# Substitutions in a nanobody designed against a DUF5655 protein

The target was a DUF5655 domain-containing protein from Eubacteriales.

Target sequence: MDVLRFFDRRPRELELYQAFAAKVLAARPDTHIRVLKSQITLENRHGFAFVSLPRRKVGEPSVVVSIGLPYRISSPRIWMAVEPYPNRWTHHLLLSDETQLDAELMGWITEAAAFAAAK

Starting nanobody, numbered sequentially along the chain: QVQLQESGGGLVQPGGSLRLSCAASGSSISNYIMGWYRQPPGKQREWVATIRPDGRTNYADSVKGRFAISRDNAKNTVYLQMNDLKPEDTAVYYCNAVWGSDDSWGQGTQVTVSS

Predicted structure:
């Protein structure tokens, strides 16, 4: 219900989110998901991954996946990255197709989950 | 998205003090990493200070010992106490809030330090 409201009139974005969430839950079944006004959080002890809608124009229906790591990922897949304080990097990726839910992305999710759990 | 509005800027003499406020609305700031940035005339925006949800702080070297960032989650507000102001502190000061995918900015408040 809250997920449907979050993706109101955005059926493709909903499909992308559902595919992402299903993969994360399959790998990490203890994940807690909260649907907030502007983002969906996936958390263990803390939020390790976040899903939102792009705030800037993009060429096709997409969701933004955001993850926190103690280092900066060096990959062209990283749409944006910010370090709000030393050794804490937030990365933003666009997800526009289910084939992008690959071993590389799921590896970053695993690292983000470990980073969040250690705090 | 959290909405941010800065206030408290103005004209002050060297050696003076100002306290900036950043009032947040639309969401509680309790989970946000809150920060202050500034953009001096003709320069790129630069980081000033950060306060984490747990209260830990970090400062740029140029302001350490002179500026203090604080947060009041009950009032949904972040502050920057600026002491011993110098002409090089002249800038537009921006509040920033980061939590997950939310990376929000205020519109800025002008601080001018001049004799």
């Amino acid at each position: 219900m809250d997920v449907l409201r979050f993706f109101d009139r955005r059926p493709r974005e909903l499909e992308l989110y559902q595919a992402f969430a299903a993969k994360v839950l399959a790998a990490r079944p203890d994940t807690h998901i909260r649907v907030l006004k502007s983002q969906i959080t996936l958390e263990n002890r803390h939020g390790f991954a976040f899903v939102s809608l792009p705030r800037r124009k993009v060429g096709e229906p997409s969701v933004v996946v955001s993850i926190g790591l103690p280092y900066r990922i060096s990959s062209p897949r990283i749409w944006m990255a910010v370090e709000p304080y030393p050794n804490r990097w937030t990365h933003h990726l666009l997800l526009s197709d289910e084939t992008q839910l690959d071993a590389e992305l799921m590896g970053w999710i695993t690292e983000a989950a470990a980073f969040a759990a250690a705090k | 998205q959290v909405q941010l509005q800065e206030s408290g800027g103005g004209l002050v003499q060297p050696g003076g003090s100002l306290r900036l406020s950043c009032a947040a609305s639309g969401s509680s700031i309790s989970n946000y990493i809150m920060g202050w940035y500034r953009q001096p005339p003709g320069k790129q925006r630069e980081w000033v200070a950060t306060i984490r949800p747990d209260g830990r702080t970090n400062y740029a070297d140029s302001v350490k010992g002179r500026f203090a960032i604080s947060r009041d989650n009950a009032k949904n507000t972040v502050y920057l106490q600026m002491n011993d102001l110098k002409p090089e502190d002249t800038a537009v000061y921006y509040c920033n809030a980061v939590w997950g995918s939310d990376d929000s900015w205020g519109q800025g408040t002008q601080v001018t330090v001049s004799s």

All structures and outcomes were computed, and none was measured in an assay.

## W to Q at position 99

Compared with the starting design, which served as the first template, the candidate carrying W to Q at position 99 showed a large predicted loss of affinity. W99, in the binder's CDR3, had packed against target L36 and F50 and made a backbone hydrogen bond to target Q39. With glutamine, no reliable binding pose emerged. A smaller, polar side chain probably could not replace the broad indole ring on this hydrophobic patch.

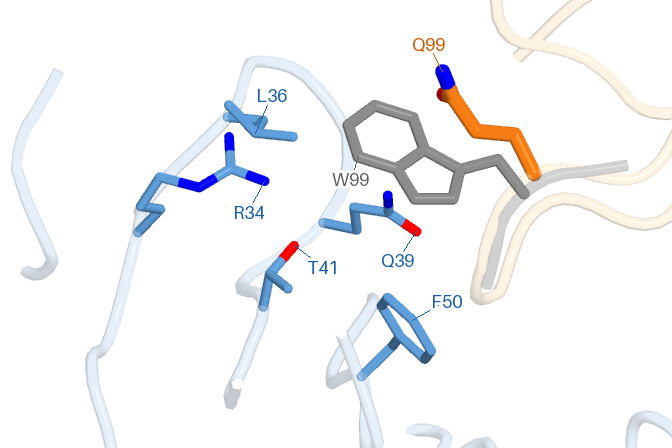
W to Q at position 99 near target L36, Q39 and F50, with the old side chain gray, the new one orange and target residues blue. These views use one predicted model apiece and draw its polar contacts as dashes; only those that persist from model to model count as bonds in the text.

## I to V at position 33

Substituting I to V at position 33 greatly weakened predicted binding. I33, in CDR1, had rested against P84 and Y85 of a target loop, whereas the valine candidate could not be placed with confidence. Valine is only one methylene group shorter, which suggested that this contact depended on a close fit.

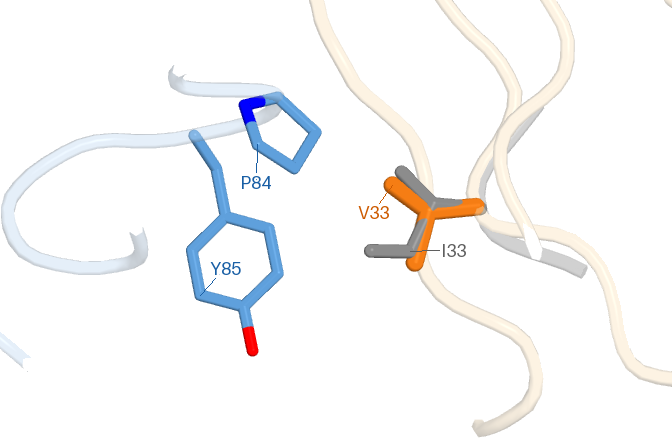
I to V at position 33, with target P84 and Y85.

## G to L at position 100

Bearing G to L at position 100, the nanobody was predicted to bind far less strongly. G100, in CDR3, had only grazed target Q39, F50, S66, T90 and H92, and the leucine candidate had no dependable pose. There may have been no room for a side chain, or the loop may have needed a backbone conformation that glycine adopts easily.

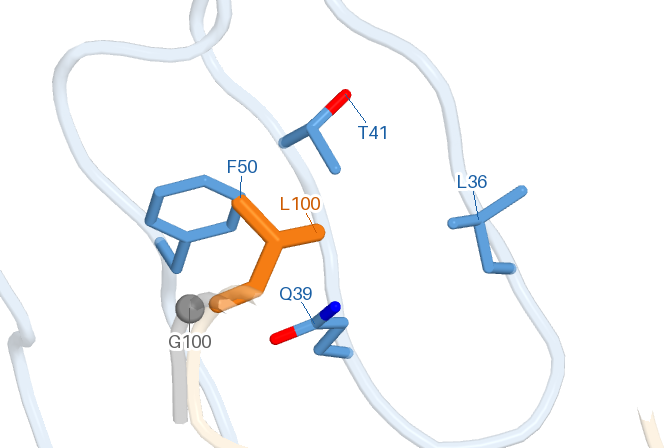
G to L at position 100, laid onto the earlier design's pose, with target L36, Q39, T41 and F50.

## D to K at position 102

For D to K at position 102, the prediction was weaker binding than the template's. D102, in CDR3, had formed a salt bridge with target R55. The lysine candidate's placement was uncertain, plausibly because the charge reversal turned that attraction into repulsion.

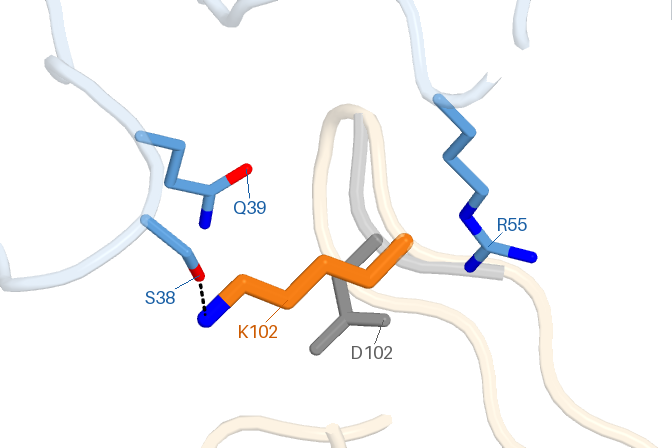
D to K at position 102, with target S38, Q39 and R55.

## N to S at position 58

Relative to the template, the candidate carrying N to S at position 58 showed essentially no change in predicted affinity. N58, in CDR2, had lain against target Y85 and P86, which the shorter serine only brushed. That packing therefore seemed to contribute little. The starting design remained the template.

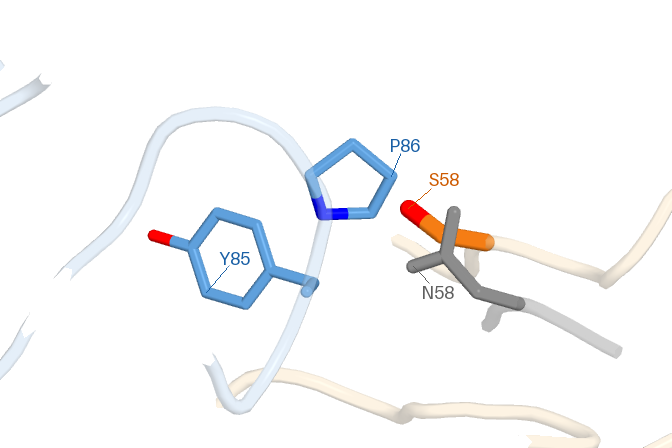
N to S at position 58, with target Y85 and P86.

## S to A at position 101

Substituting S to A at position 101 improved predicted binding. S101, in CDR3, had hydrogen-bonded to target Q39 through its backbone, and to target Q39 and S52 through its side chain. Alanine kept only the backbone bond. A hydroxyl gives up its bonds to water when buried, and its bonds to the target may not have repaid that cost. This candidate became the template.

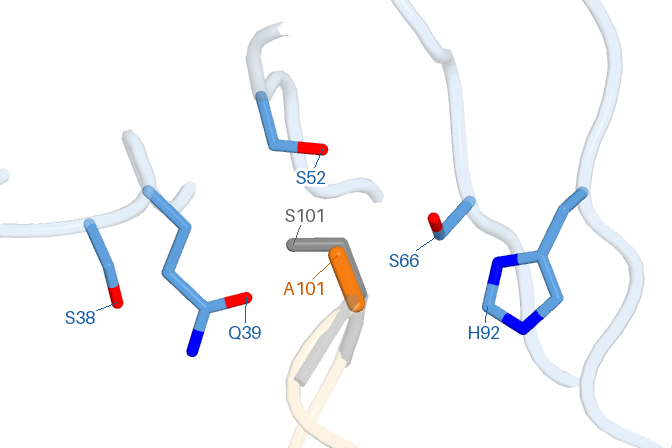
S to A at position 101, with target Q39, S52, S66 and H92.

## I to Y at position 33

With I to Y at position 33, the nanobody was expected to bind less strongly. Tyrosine kept isoleucine's packing against target P84 and Y85 and added hydrogen bonds to target R88 and K119, but binder N58 lost contact with target P86. The larger ring may have shifted the binder on the loop, and bonds to flexible, charged side chains may have offered little in return. Since valine had also fared worse, isoleucine appeared best sized for the site.

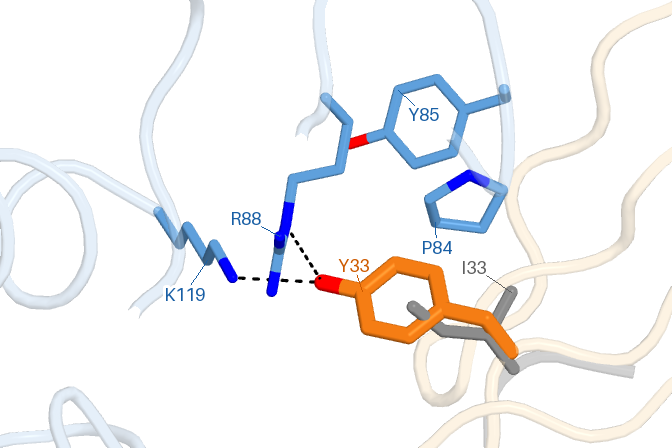
I to Y at position 33, with target P84, Y85, R88 and K119.

## R to L at position 52

For R to L at position 52, the prediction was stronger binding. In CDR2, arginine had packed against target Y85 alone, while leucine reached both Y85 and R88. Binder T57 gained a backbone hydrogen bond to target Y85 and binder V98 met target P84, although binder I33 lost contact with Y85 and binder R56 came close to the like-charged R88. A compact, uncharged side chain probably sat more easily beside the target's arginine. The substitution joined A101 in the template.

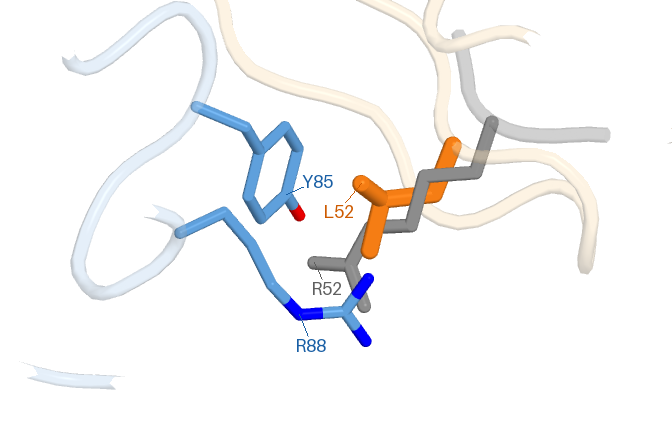
R to L at binder position 52, with target Y85 and R88.

## T to S at position 50

Against the template, the candidate carrying T to S at position 50 showed a large gain in predicted affinity. Like threonine, serine at this CDR2 position hydrogen-bonded to the backbone of target P84 and packed against target Y85. The differences lay nearby, where binder I33 regained Y85 and framework residue W47 came to rest on target P86. Removing a methyl group while keeping the hydroxyl may have let the target loop settle closer. The template now carried S50, L52 and A101.

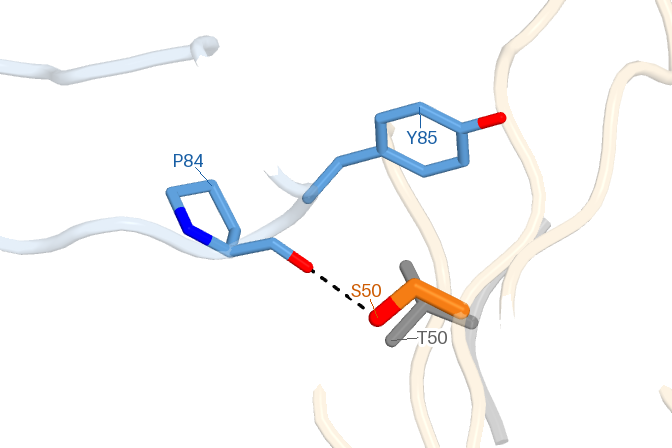
T to S at binder position 50, with target P84 and Y85.

## A to P at position 101

Substituting A to P at position 101 sharply weakened predicted binding. Alanine had made a backbone hydrogen bond to target Q39, as serine had before it, but proline yielded no trustworthy pose. Proline lacks an amide hydrogen and constrains the backbone, and either property could have disrupted this part of CDR3.

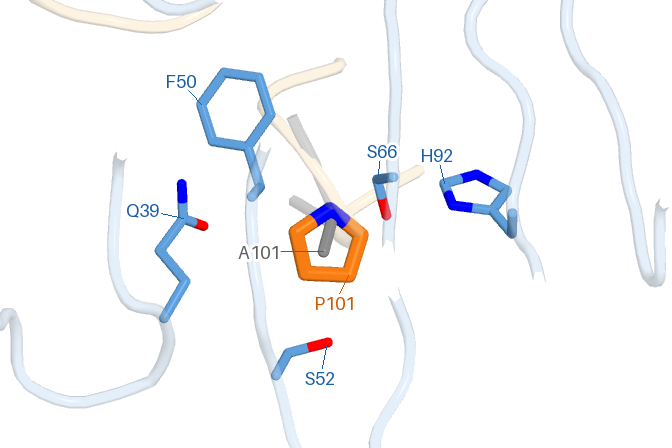
A to P at position 101, with target Q39, F50, S52, S66 and H92.

## W to Q at position 99 in the updated template

Bearing W to Q at position 99, the nanobody was again predicted to bind far less strongly. In this template, W99 had covered target T41 as well as L36 and F50, and had kept its backbone bond to target Q39. Glutamine once more left the pose unresolved, so the gains elsewhere had apparently not relieved the dependence on tryptophan.

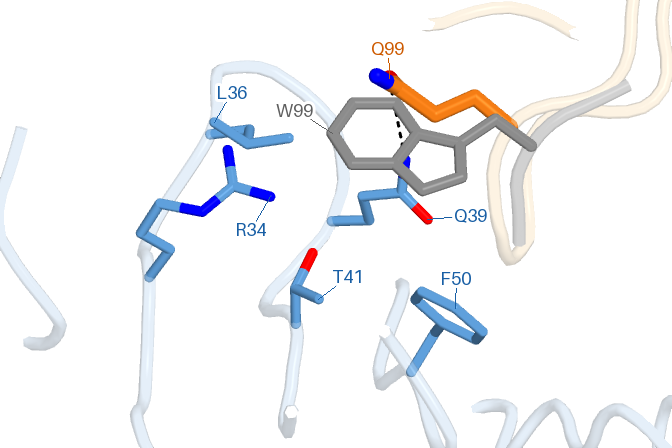
W to Q at position 99, with target L36, Q39, T41 and F50.

## L to Y at position 52

For L to Y at position 52, the prediction was much weaker binding. Leucine had fitted against target Y85 and R88, while the tyrosine candidate had no convincing placement. A long, rigid ring was probably too bulky here, which suggested that shape mattered as well as charge.

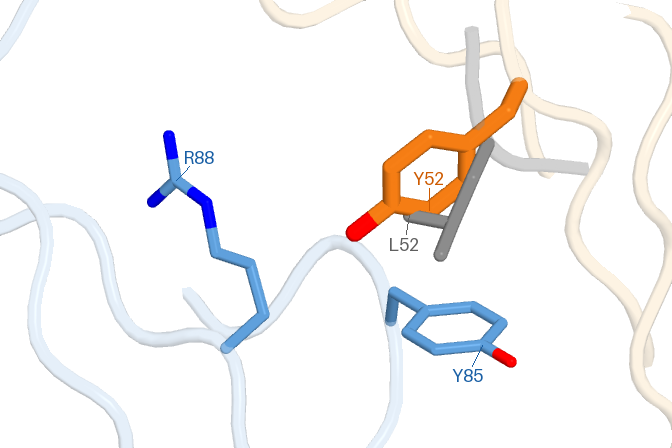
L to Y at binder position 52, with target Y85 and R88.

## L to R at position 52

Compared with the template, the candidate carrying L to R at position 52, a return to the starting residue, showed a loss of predicted affinity. Arginine kept the contact with target Y85 but not that with R88. Binder S50 lost its packing on Y85, binder T57 lost its backbone bond to it, and binder R56 moved away from R88. This largely reversed the earlier changes and supported a preference for a compact, uncharged residue.

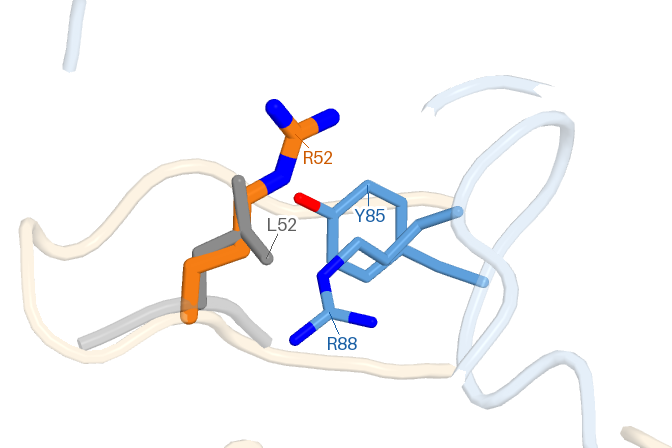
L to R at binder position 52, with target Y85 and R88.

## W to D at position 99

Substituting W to D at position 99 greatly weakened predicted binding. Aspartate preserved the backbone bond to target Q39 but none of the packing on target L36, T41 and F50. Binder Y37 gained a hydrogen bond to the backbone of target E83, while L52 and R56 of the binder drew away from target R88 and T57 lost its bond to target Y85. As with glutamine, the likely cause was the loss of a large nonpolar surface, which here also seemed to unsettle CDR2.

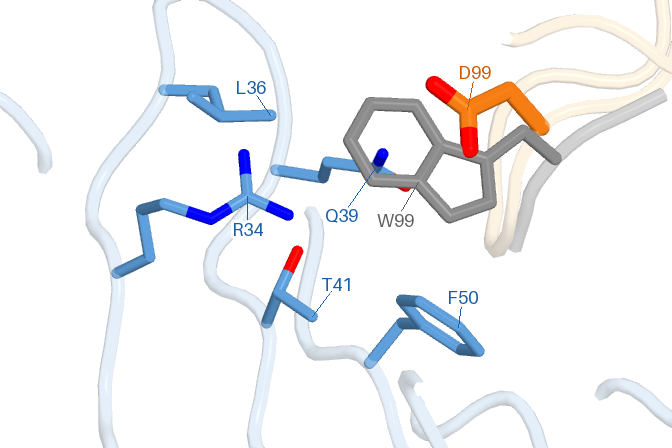
W to D at position 99, with target L36, Q39, T41 and F50.

## V to Y at position 98

With V to Y at position 98, the nanobody was expected to bind far less strongly. V98, in CDR3, had sat against target P84, and tyrosine gave no reliable pose. The much larger side chain may have crowded the target loop or displaced the neighbouring W99.

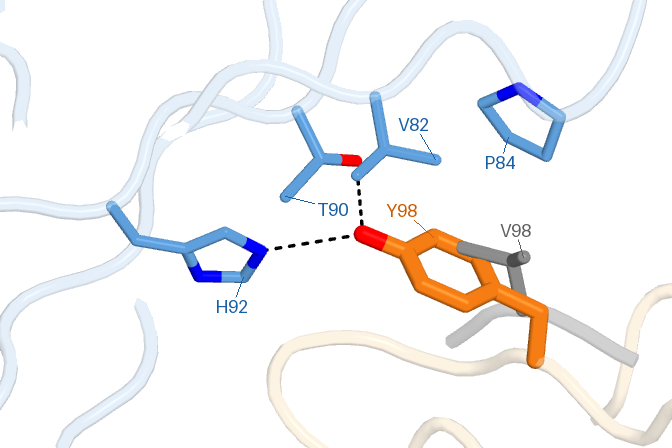
V to Y at position 98, with target V82, P84, T90 and H92.

## R to N at position 56

For R to N at position 56, the prediction was much weaker binding. R56, in CDR2, had lain near the like-charged target R88, and asparagine made no persistent contact with the target. Removing an apparent repulsion might have been expected to help, so the contacts did not explain this result.

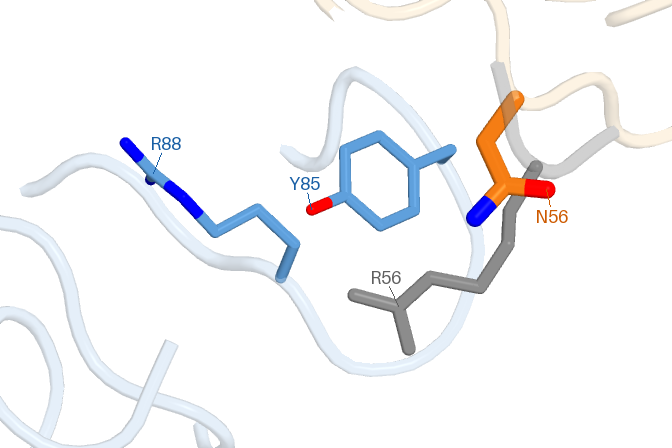
R to N at position 56, with target Y85 and R88.

## The best design and what the predictions favored

The best design carried T to S at position 50, R to L at position 52 and S to A at position 101. It was predicted to bind far more strongly than the starting nanobody, with a confidently modelled interface.

Final sequence: QVQLQESGGGLVQPGGSLRLSCAASGSSISNYIMGWYRQPPGKQREWVASILPDGRTNYADSVKGRFAISRDNAKNTVYLQMNDLKPEDTAVYYCNAVWGADDSWGQGTQVTVSS

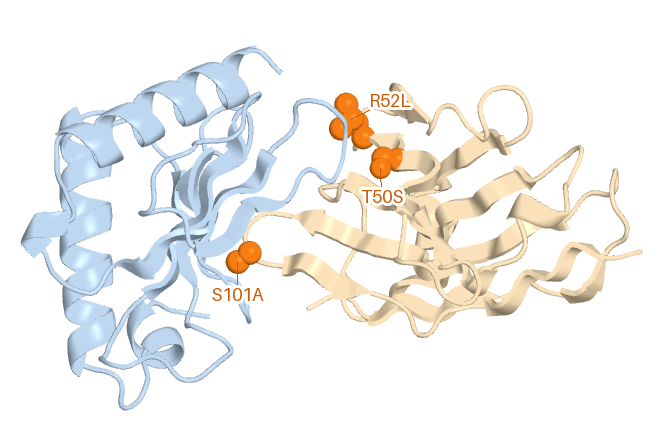
The final complex, with the target pale blue, the binder pale orange and the side chains that differ from the start as orange spheres.

Two target regions carried most of the modelled interface. At the patch formed by L36, T41 and F50, the predictions favored the large aromatic W99 on the binder over smaller polar or charged residues. Beside it they favored glycine at position 100 and alanine at 101, with the backbones of residues 99 and 101 free to hydrogen-bond to target Q39.

Around target P84, Y85, P86 and R88, they favored closely fitting nonpolar side chains at binder I33, L52 and V98, together with a small hydroxyl-bearing residue at binder position 50 to bond with the P84 backbone. Binder W47 and T57 added contacts but were not varied, and position 58 tolerated serine. Arginine was preferred to asparagine at binder position 56, for reasons that remained unclear.

The predictions disfavored tyrosine at binder positions 33, 52 and 98, a shorter side chain at 33, arginine at 52, leucine at 100 and proline at 101. They also disfavored lysine at 102, near target R55, although the original salt bridge there was not among the final design's contacts. Overall, they favored a close fit over additional side-chain hydrogen bonds.